# Mutating a nanobody against a transglycosylase SLT domain

Target sequence: MDVKEFAERTAREAGLRPDLIQNLIRCESEWKLDAKGDNGASYGILQFKAPTFALFSKKYGLEDLEIENPYHQIELASLMIRDGYIIHWKNCGKKLGLIK

Starting nanobody sequence: QVQLVESGGGLVQAGGSLRLSCAASGATSDIYAMTWFRQAPGKEREFVAAVSSVDGTTTYLPSVKGRFTISRDNAKNTVYLQMSSLKPEDTAVYYCGGTRRASYRKVGNVDYWGQGTQVTVSS

The predicted pose of the binder on its target:
């Protein structure tokens, strides 16, 4: 199962529109697995900041997740978006109509 | 549906070796990782090892690292746990698991379980 298929299934199972995470990934990184943004402060296909990744991994009891792993980013993001934390993707969230 | 069938358990002396097998059948394309967990009497089921179906990455419980090796035969849809230098504290029922999620170390995230196979290590 490739990363695009995993993003679709993960969104659907979190009760989100099936293409939501795929569209967010395209906006944030164009699917580049090692993308760096914000002068190196943001990493990966969903442009996580390390403190945010660690905070939410701890919140969900998933402290074994690794920010370098694109599947881990997708899984953590799905939980965050389900729970109303889409603001961590403010620019792309507004562009995609996910944030007013 | 996914079915997992473990085999290869048994009685072995401390310092000995065993190889566990887990044959998977059914709709396995959704599996992110194949896992091994173990449960000693009166204890909670604990993570032992995993191999990712998507990138082949392996992960181990620290106390078994260097003694146990997980491997996968994609053609047979079978996962193995080669156990060496076995200790009495390795005595447990060993369960094969399959996860659809990337967070495979948590028992609650395992979607498919096998029936278990008993491993007993005598001193």
């Amino acid at each position: 199962m490739d990363v695009k298929e995993f993003a679709e299934r993960t969104a659907r199972e979190a009760g989100l529109r099936p293409d939501l995470i795929q569209n967010l990934i395209r906006c944030e990184s164009e699917w580049k697995l090692d993308a760096k943004g914000d002068n190196g402060a943001s990493y990966g296909i969903l442009q996580f900041k390390a403190p945010t990744f660690a905070l939410f991994s701890k919140k969900y009891g998933l402290e074994d997740l690794e920010i370098e792993n694109p599947y881990h980013q997708i899984e953590l993001a799905s939980l965050m978006i389900r729970d109303g934390y889409i603001i961590h993707w403010k620019n792309c969230g507004k562009k995609l109509g996910l944030i007013k | 549906q996914v079915q997992l069938v473990e085999s290869g358990g048994g009685l072995v002396q401390a310092g000995g070796s065993l190889r566990l097998s887990c044959a998977a059948s059914g709709a396995t394309s959704d599996i992110y990782a194949m896992t091994w967990f173990r449960q000693a009497p009166g204890k909670e089921r604990e993570f032992v090892a995993a191999v990712s179906s998507v990138d082949g990455t392996t992960t181990y419980l620290p106390s078994v690292k260097g003694r146990f090796t997980i491997s996968r035969d994609n053609a047979k849809n079978t996962v193995y746990l080669q156990m060496s230098s076995l200790k009495p504290e390795d005595t447990a029922v060993y369960y094969c698991g399959g996860t659809r999620r990337a967070s495979y170390r948590k028992v609650g995230n395992v979607d498919y379980w096998g029936q278990g196979t008993q491993v007993t290590v005598s001193s």

The target comes from a transglycosylase SLT domain-containing protein of Candidatus Sungbacteria. The site combines helical residues, including R9, E13, Y71 and E75, with a loop containing G61, L62 and D64. The nanobody, our binder, approaches it with CDR1, CDR2 and CDR3. Numbering runs sequentially along each chain.

All structures and effects on binding are judged from computer predictions, and none is measured. The starting nanobody is the first running best.

## A102P/V107E/N109R

Problem: What do proline and two new charges do in CDR3?

Solution: Predicted binding is much weaker, with no reliable pose. Binder A102 originally rests against target Y71 and makes a backbone hydrogen bond to E75, while V107 has no lasting contact and N109 grazes target L62. The three effects cannot be separated here.

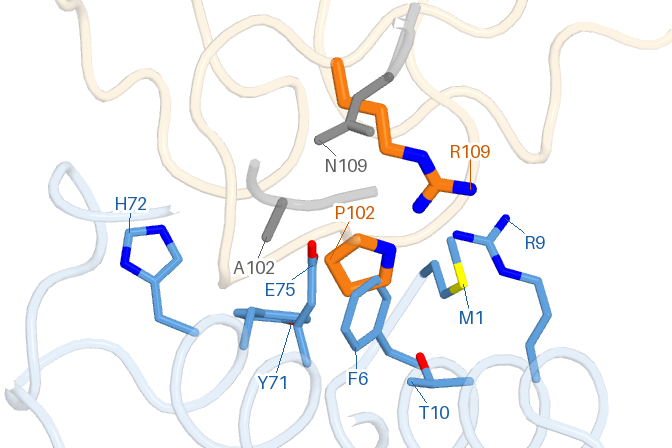
A102P/N109R laid onto the earlier pose near target F6, Y71, H72 and E75, with old side chains gray, new ones orange and target residues blue. Each close-up shows one of several predicted models, with close polar atoms joined by dashes; the description keeps to bonds found in a majority of the models.

## D30W/R100K/A102Y/N109V

Problem: How does the starting design take tryptophan in CDR1 and three CDR3 mutations?

Solution: This candidate scores far below it and cannot be placed confidently. Tryptophan removes the charge behind binder D30's salt bridge to target R9, and tyrosine may crowd the space beside target Y71. Changes at binder R100, which pairs with target E13, and N109 could also contribute.

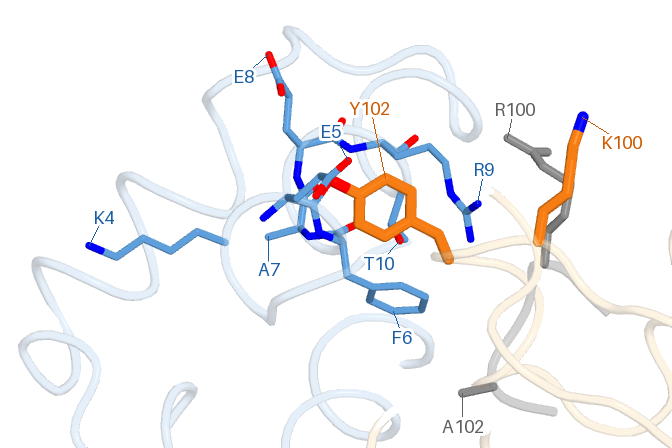
A102Y/R100K laid onto the earlier pose near target F6 and R9.

## D30N/R100K/S103N

Problem: What follows from three chemically modest mutations in CDR1 and CDR3?

Solution: The modelled interaction gets much weaker, and the pose is uncertain. Binder D30, R100 and S103 have polar contacts with target R9, E13 and E75, respectively. Even similar residues differ in charge or reach, which may disturb these pairings.

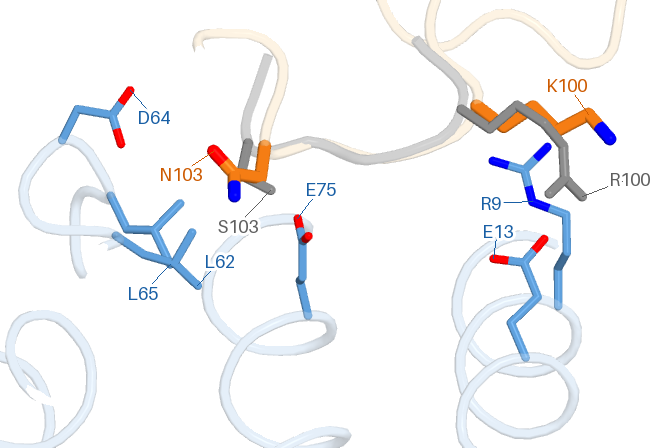
R100K/S103N with target R9, E13, D64 and E75.

## N109R

Problem: What does arginine at this CDR3 position do alone?

Solution: It is predicted to be very damaging, leaving no dependable pose. Binder N109 only brushes target L62, so its contacts do not explain the drop.

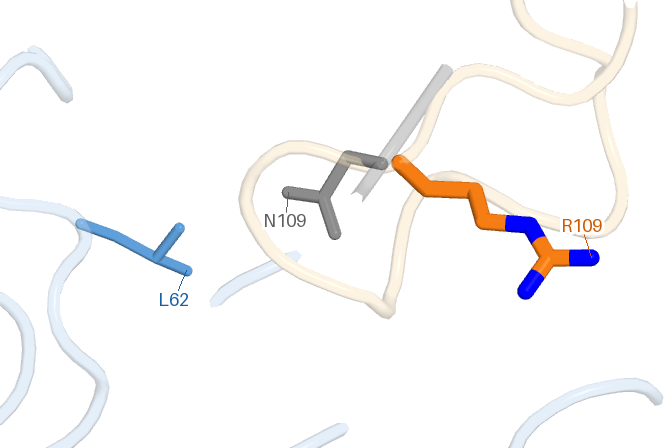
N109R laid onto the earlier pose beside target L62.

## S29P/D30S/N109R

Problem: What happens when two CDR1 mutations accompany that arginine?

Solution: The candidate is a far poorer predicted binder than the starting design and has no clear placement. Binder S29 scarcely reaches target M1, while serine at 30 cannot keep the salt bridge to target R9. N109R alone already gives a large drop, so neither CDR1 mutation can be judged.

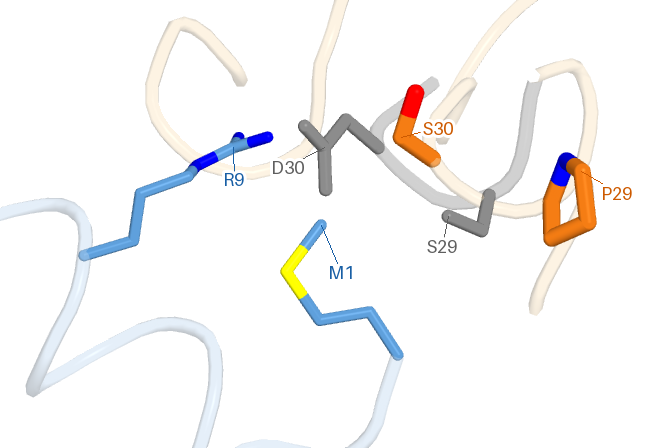
S29P/D30S laid onto the earlier pose near target M1 and R9.

## S103G

Problem: What is the effect of removing this CDR3 side chain?

Solution: Predicted binding is weaker, and the pose becomes unreliable. Binder S103 hydrogen-bonds to target E75 through both backbone and side chain. Glycine lacks the hydroxyl and may also loosen the loop.

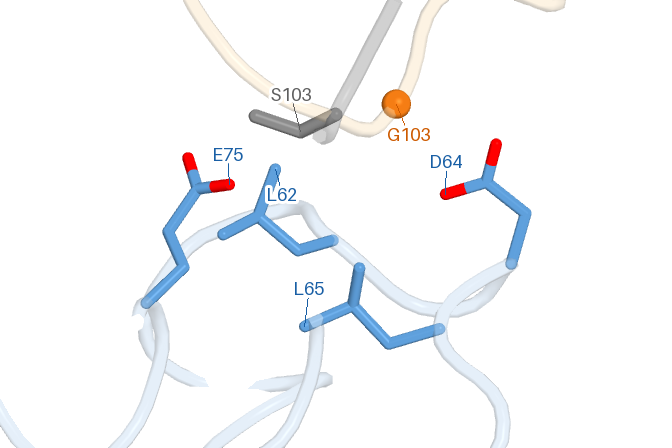
S103G with target D64, L65 and E75.

## V54F/R101K/A102P/R105T

Problem: How does an aromatic ring in CDR2 combine with three CDR3 mutations?

Solution: The candidate scores above the starting design and becomes the running best. Binder V54 touches only target Y71, whereas F54 also reaches M1 and F6. Binder P102 gives up alanine's backbone hydrogen bond but nestles against target F6, Y71, H72 and E75. Both rings plausibly suit this largely aromatic patch.

Binder K101 keeps arginine's packing against target E75, and T105 adds a hydrogen bond to the existing contact with target D64. Binder D55 also gains a hydrogen bond to target N69. All four mutations carry forward, sharing the credit.

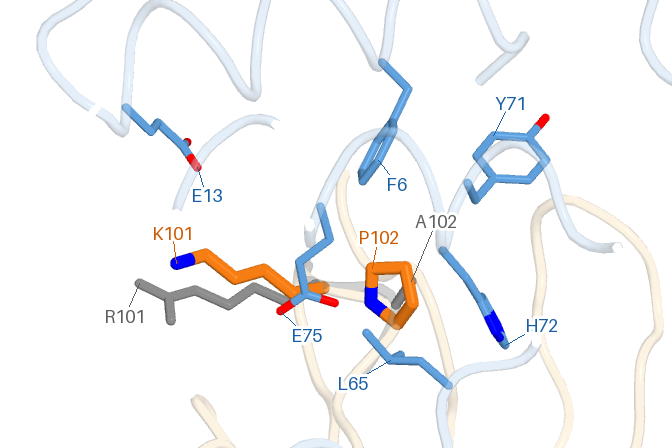
R101K/A102P with target F6, Y71, H72 and E75.

## Y32G/T57S/R100P

Problem: How does the new running best respond to one mutation in each CDR?

Solution: The modelled interaction gets far weaker, with no trustworthy pose. Glycine removes the binder ring lying against target Y71, and proline cannot reproduce binder R100's salt bridge to target E13. Either could matter more than changing binder T57, which just skims target N69.

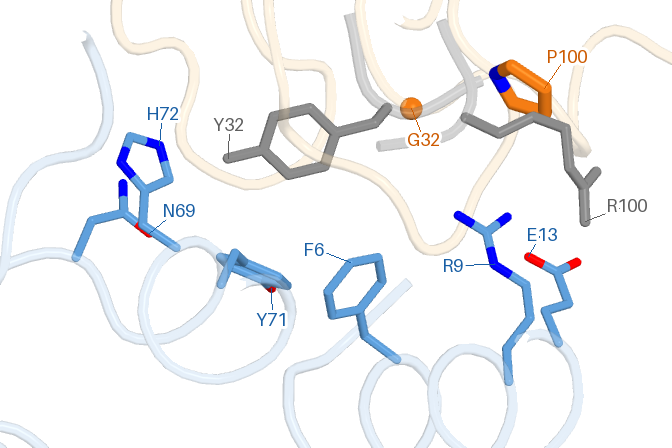
Y32G/R100P laid onto the earlier pose near target R9, E13 and Y71.

## N109R

Problem: What does this arginine do alongside V54F/R101K/A102P/R105T?

Solution: Predicted binding is again much weaker, and placement is uncertain. Binder N109 still makes only glancing contact with target L62, leaving the cause unclear.

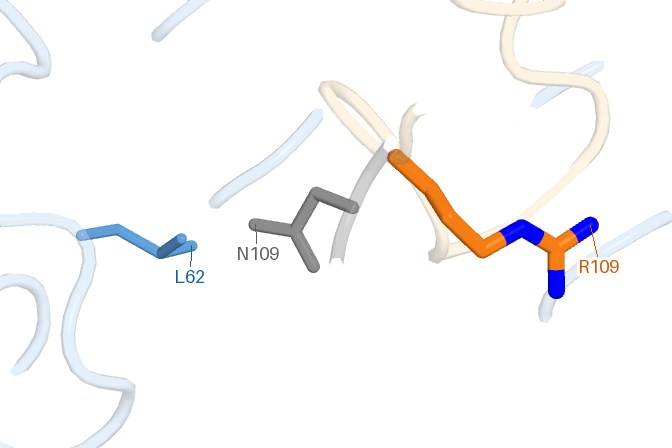
N109R laid onto the earlier pose next to target L62.

## D30Y/F54M/D55Y

Problem: What comes of replacing two aspartates with tyrosine and the CDR2 phenylalanine with methionine?

Solution: This is a much poorer predicted binder, without a convincing pose. The mutations remove the binder carboxylates that engage target R9 and N69. Flexible methionine may also fit target M1, F6 and Y71 less well than a flat ring.

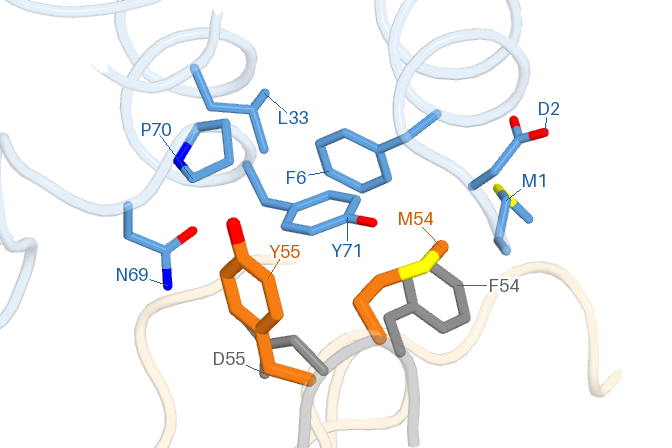
F54M/D55Y with target M1, F6, N69 and Y71.

## V107E

Problem: What does a negative charge at this CDR3 position do alone?

Solution: It is predicted to be advantageous and joins the running best. Neither valine nor glutamate holds a steady target contact, so the effect is probably indirect.

Binder S103 trades its hydrogen bonds to target E75 for one to D64, which binder Y104's backbone also engages. Binder K101 gains a salt bridge to target E75, and binder R100 stops packing against target R9. These shifts suggest that CDR3 settles differently.

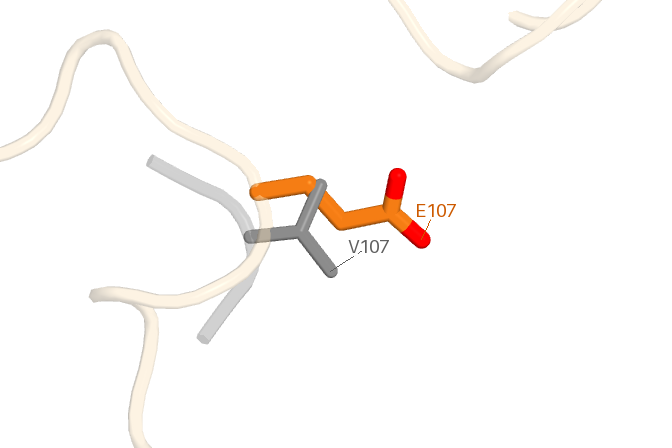
V107E, with no target residue close enough to be drawn.

## F54L/R100Y/K101T

Problem: How do leucine in CDR2 and two neutral replacements in CDR3 fare?

Solution: The candidate scores far below the running best, and its pose is doubtful. Binder R100 and K101 lose the charges that pair with target E13 and E75. Leucine may also cover the patch around target F6 less fully.

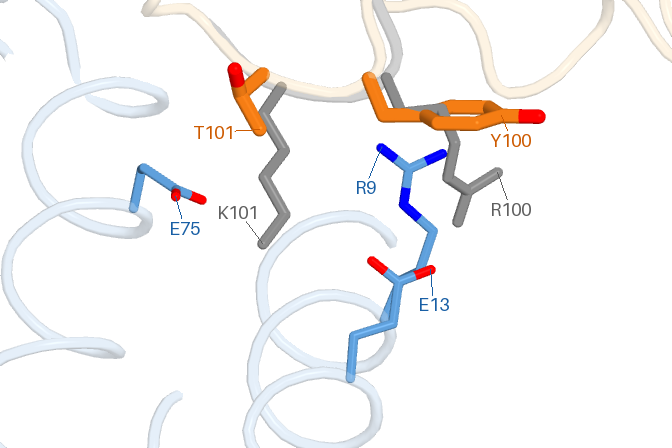
R100Y/K101T laid onto the earlier pose near target R9, E13 and E75.

## G108S/N109R/V110I

Problem: What happens when arginine at 109 arrives with both neighbors mutated and E107 present?

Solution: Predicted binding is stronger, and all three mutations enter the running best. Where binder N109 grazes target G61 and L62, R109 hydrogen-bonds to the backbone of Y60 and G61 and packs against L62. Its long side chain suits reaching backbone carbonyls. Binder D55 also gains packing against target Y71.

Binder positions 108 and 110 have no steady target contact before or after. Since N109R alone is damaging in earlier designs, S108, I110 or E107 may help position the arginine, though no candidate separates their roles.

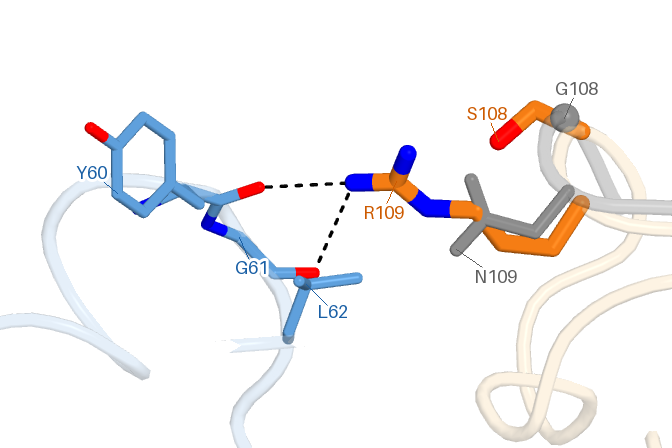
G108S/N109R with target Y60, G61 and L62.

## Y32G

Problem: What does removing this CDR1 ring do by itself?

Solution: The modelled interaction gets much weaker. Binder Y32 by now both lies against target Y71 and hydrogen-bonds to H72, while glycine keeps neither contact. The salt bridge from binder D30 to target R9 also disappears, as does packing by binder D55 and K101. New hydrogen bonds from binder F54, P102 and S103 do not compensate, suggesting that the tyrosine supports the surrounding interface.

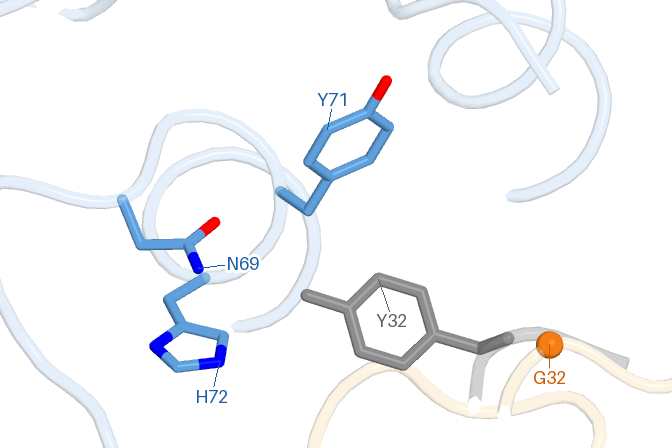
Y32G with target N69, Y71 and H72.

## Y32F/D55L/K106T

Problem: What is the effect of a less polar residue in each CDR?

Solution: The combination is predicted to be highly damaging and yields no secure pose. Phenylalanine lacks the hydroxyl available to target H72, and leucine cannot replace binder D55's hydrogen bond to target N69. Binder K106, which bonds to target G61's backbone and pairs with E63, loses its charge and reach. Any of these may contribute.

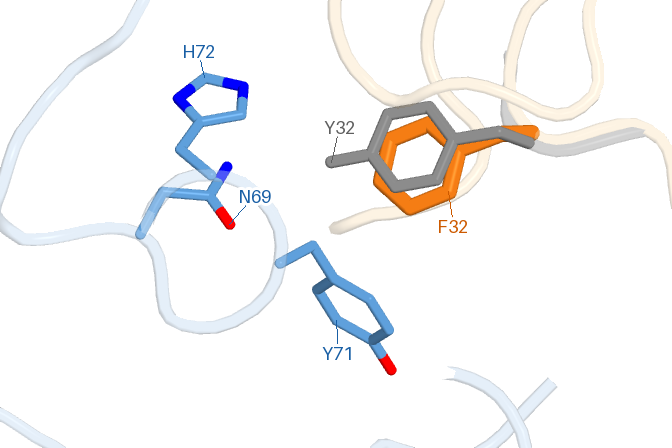
Y32F with target N69, Y71 and H72.

## D30N/F54M/S103G/Y104S

Problem: How does the running best handle mutations at 30 and 54 with two smaller CDR3 residues?

Solution: Predicted binding is far weaker, with the placement unresolved. The binder loses its charge opposite target R9, its ring beside target F6, and the S103 hydroxyl that bonds to target D64. Binder Y104 contacts D64 through its backbone, so serine there might act through loop shape.

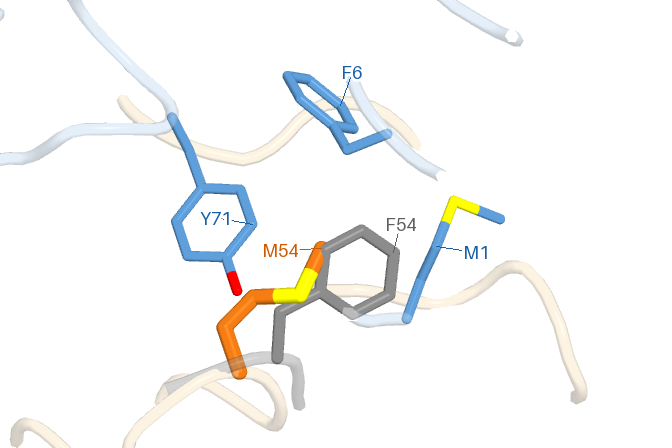
F54M with target M1, F6 and Y71.

## The overall best and what the target wants

The best design carries V54F/R101K/A102P/R105T/V107E/G108S/N109R/V110I. It scores far above the start, with a confidently modelled interface.

Final nanobody sequence: QVQLVESGGGLVQAGGSLRLSCAASGATSDIYAMTWFRQAPGKEREFVAAVSSFDGTTTYLPSVKGRFTISRDNAKNTVYLQMSSLKPEDTAVYYCGGTRKPSYTKESRIDYWGQGTQVTVSS

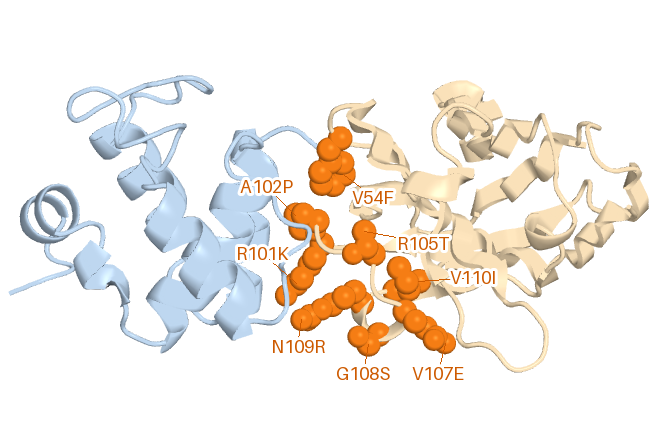
The whole final complex, with the target pale blue, the binder pale orange and side chains that differ from the start as orange spheres.

The predictions favor rings against the target patch of M1, F6, Y71 and H72, supplied by binder Y32, F54 and P102. The evidence is most direct for Y32, whose removal is tested alone.

Around this patch they favor complementary polar residues: binder D30 opposite target R9, R100 opposite E13, K101 beside E75 and D55 beside N69. Target D64 takes hydrogen bonds from binder S103, T105 and the Y104 backbone. Long, positive binder residues serve the neighboring stretch, with K106 reaching target G61 and E63, and R109 reaching the Y60 and G61 backbone. Binder E107 is favored despite having no steady contact.

The predictions argue against glycine at binder 32 or 103, and against R109 without its accompanying residues at 107, 108 and 110. They also disfavor replacing D30, F54 or R100, although that evidence comes only from combined mutations.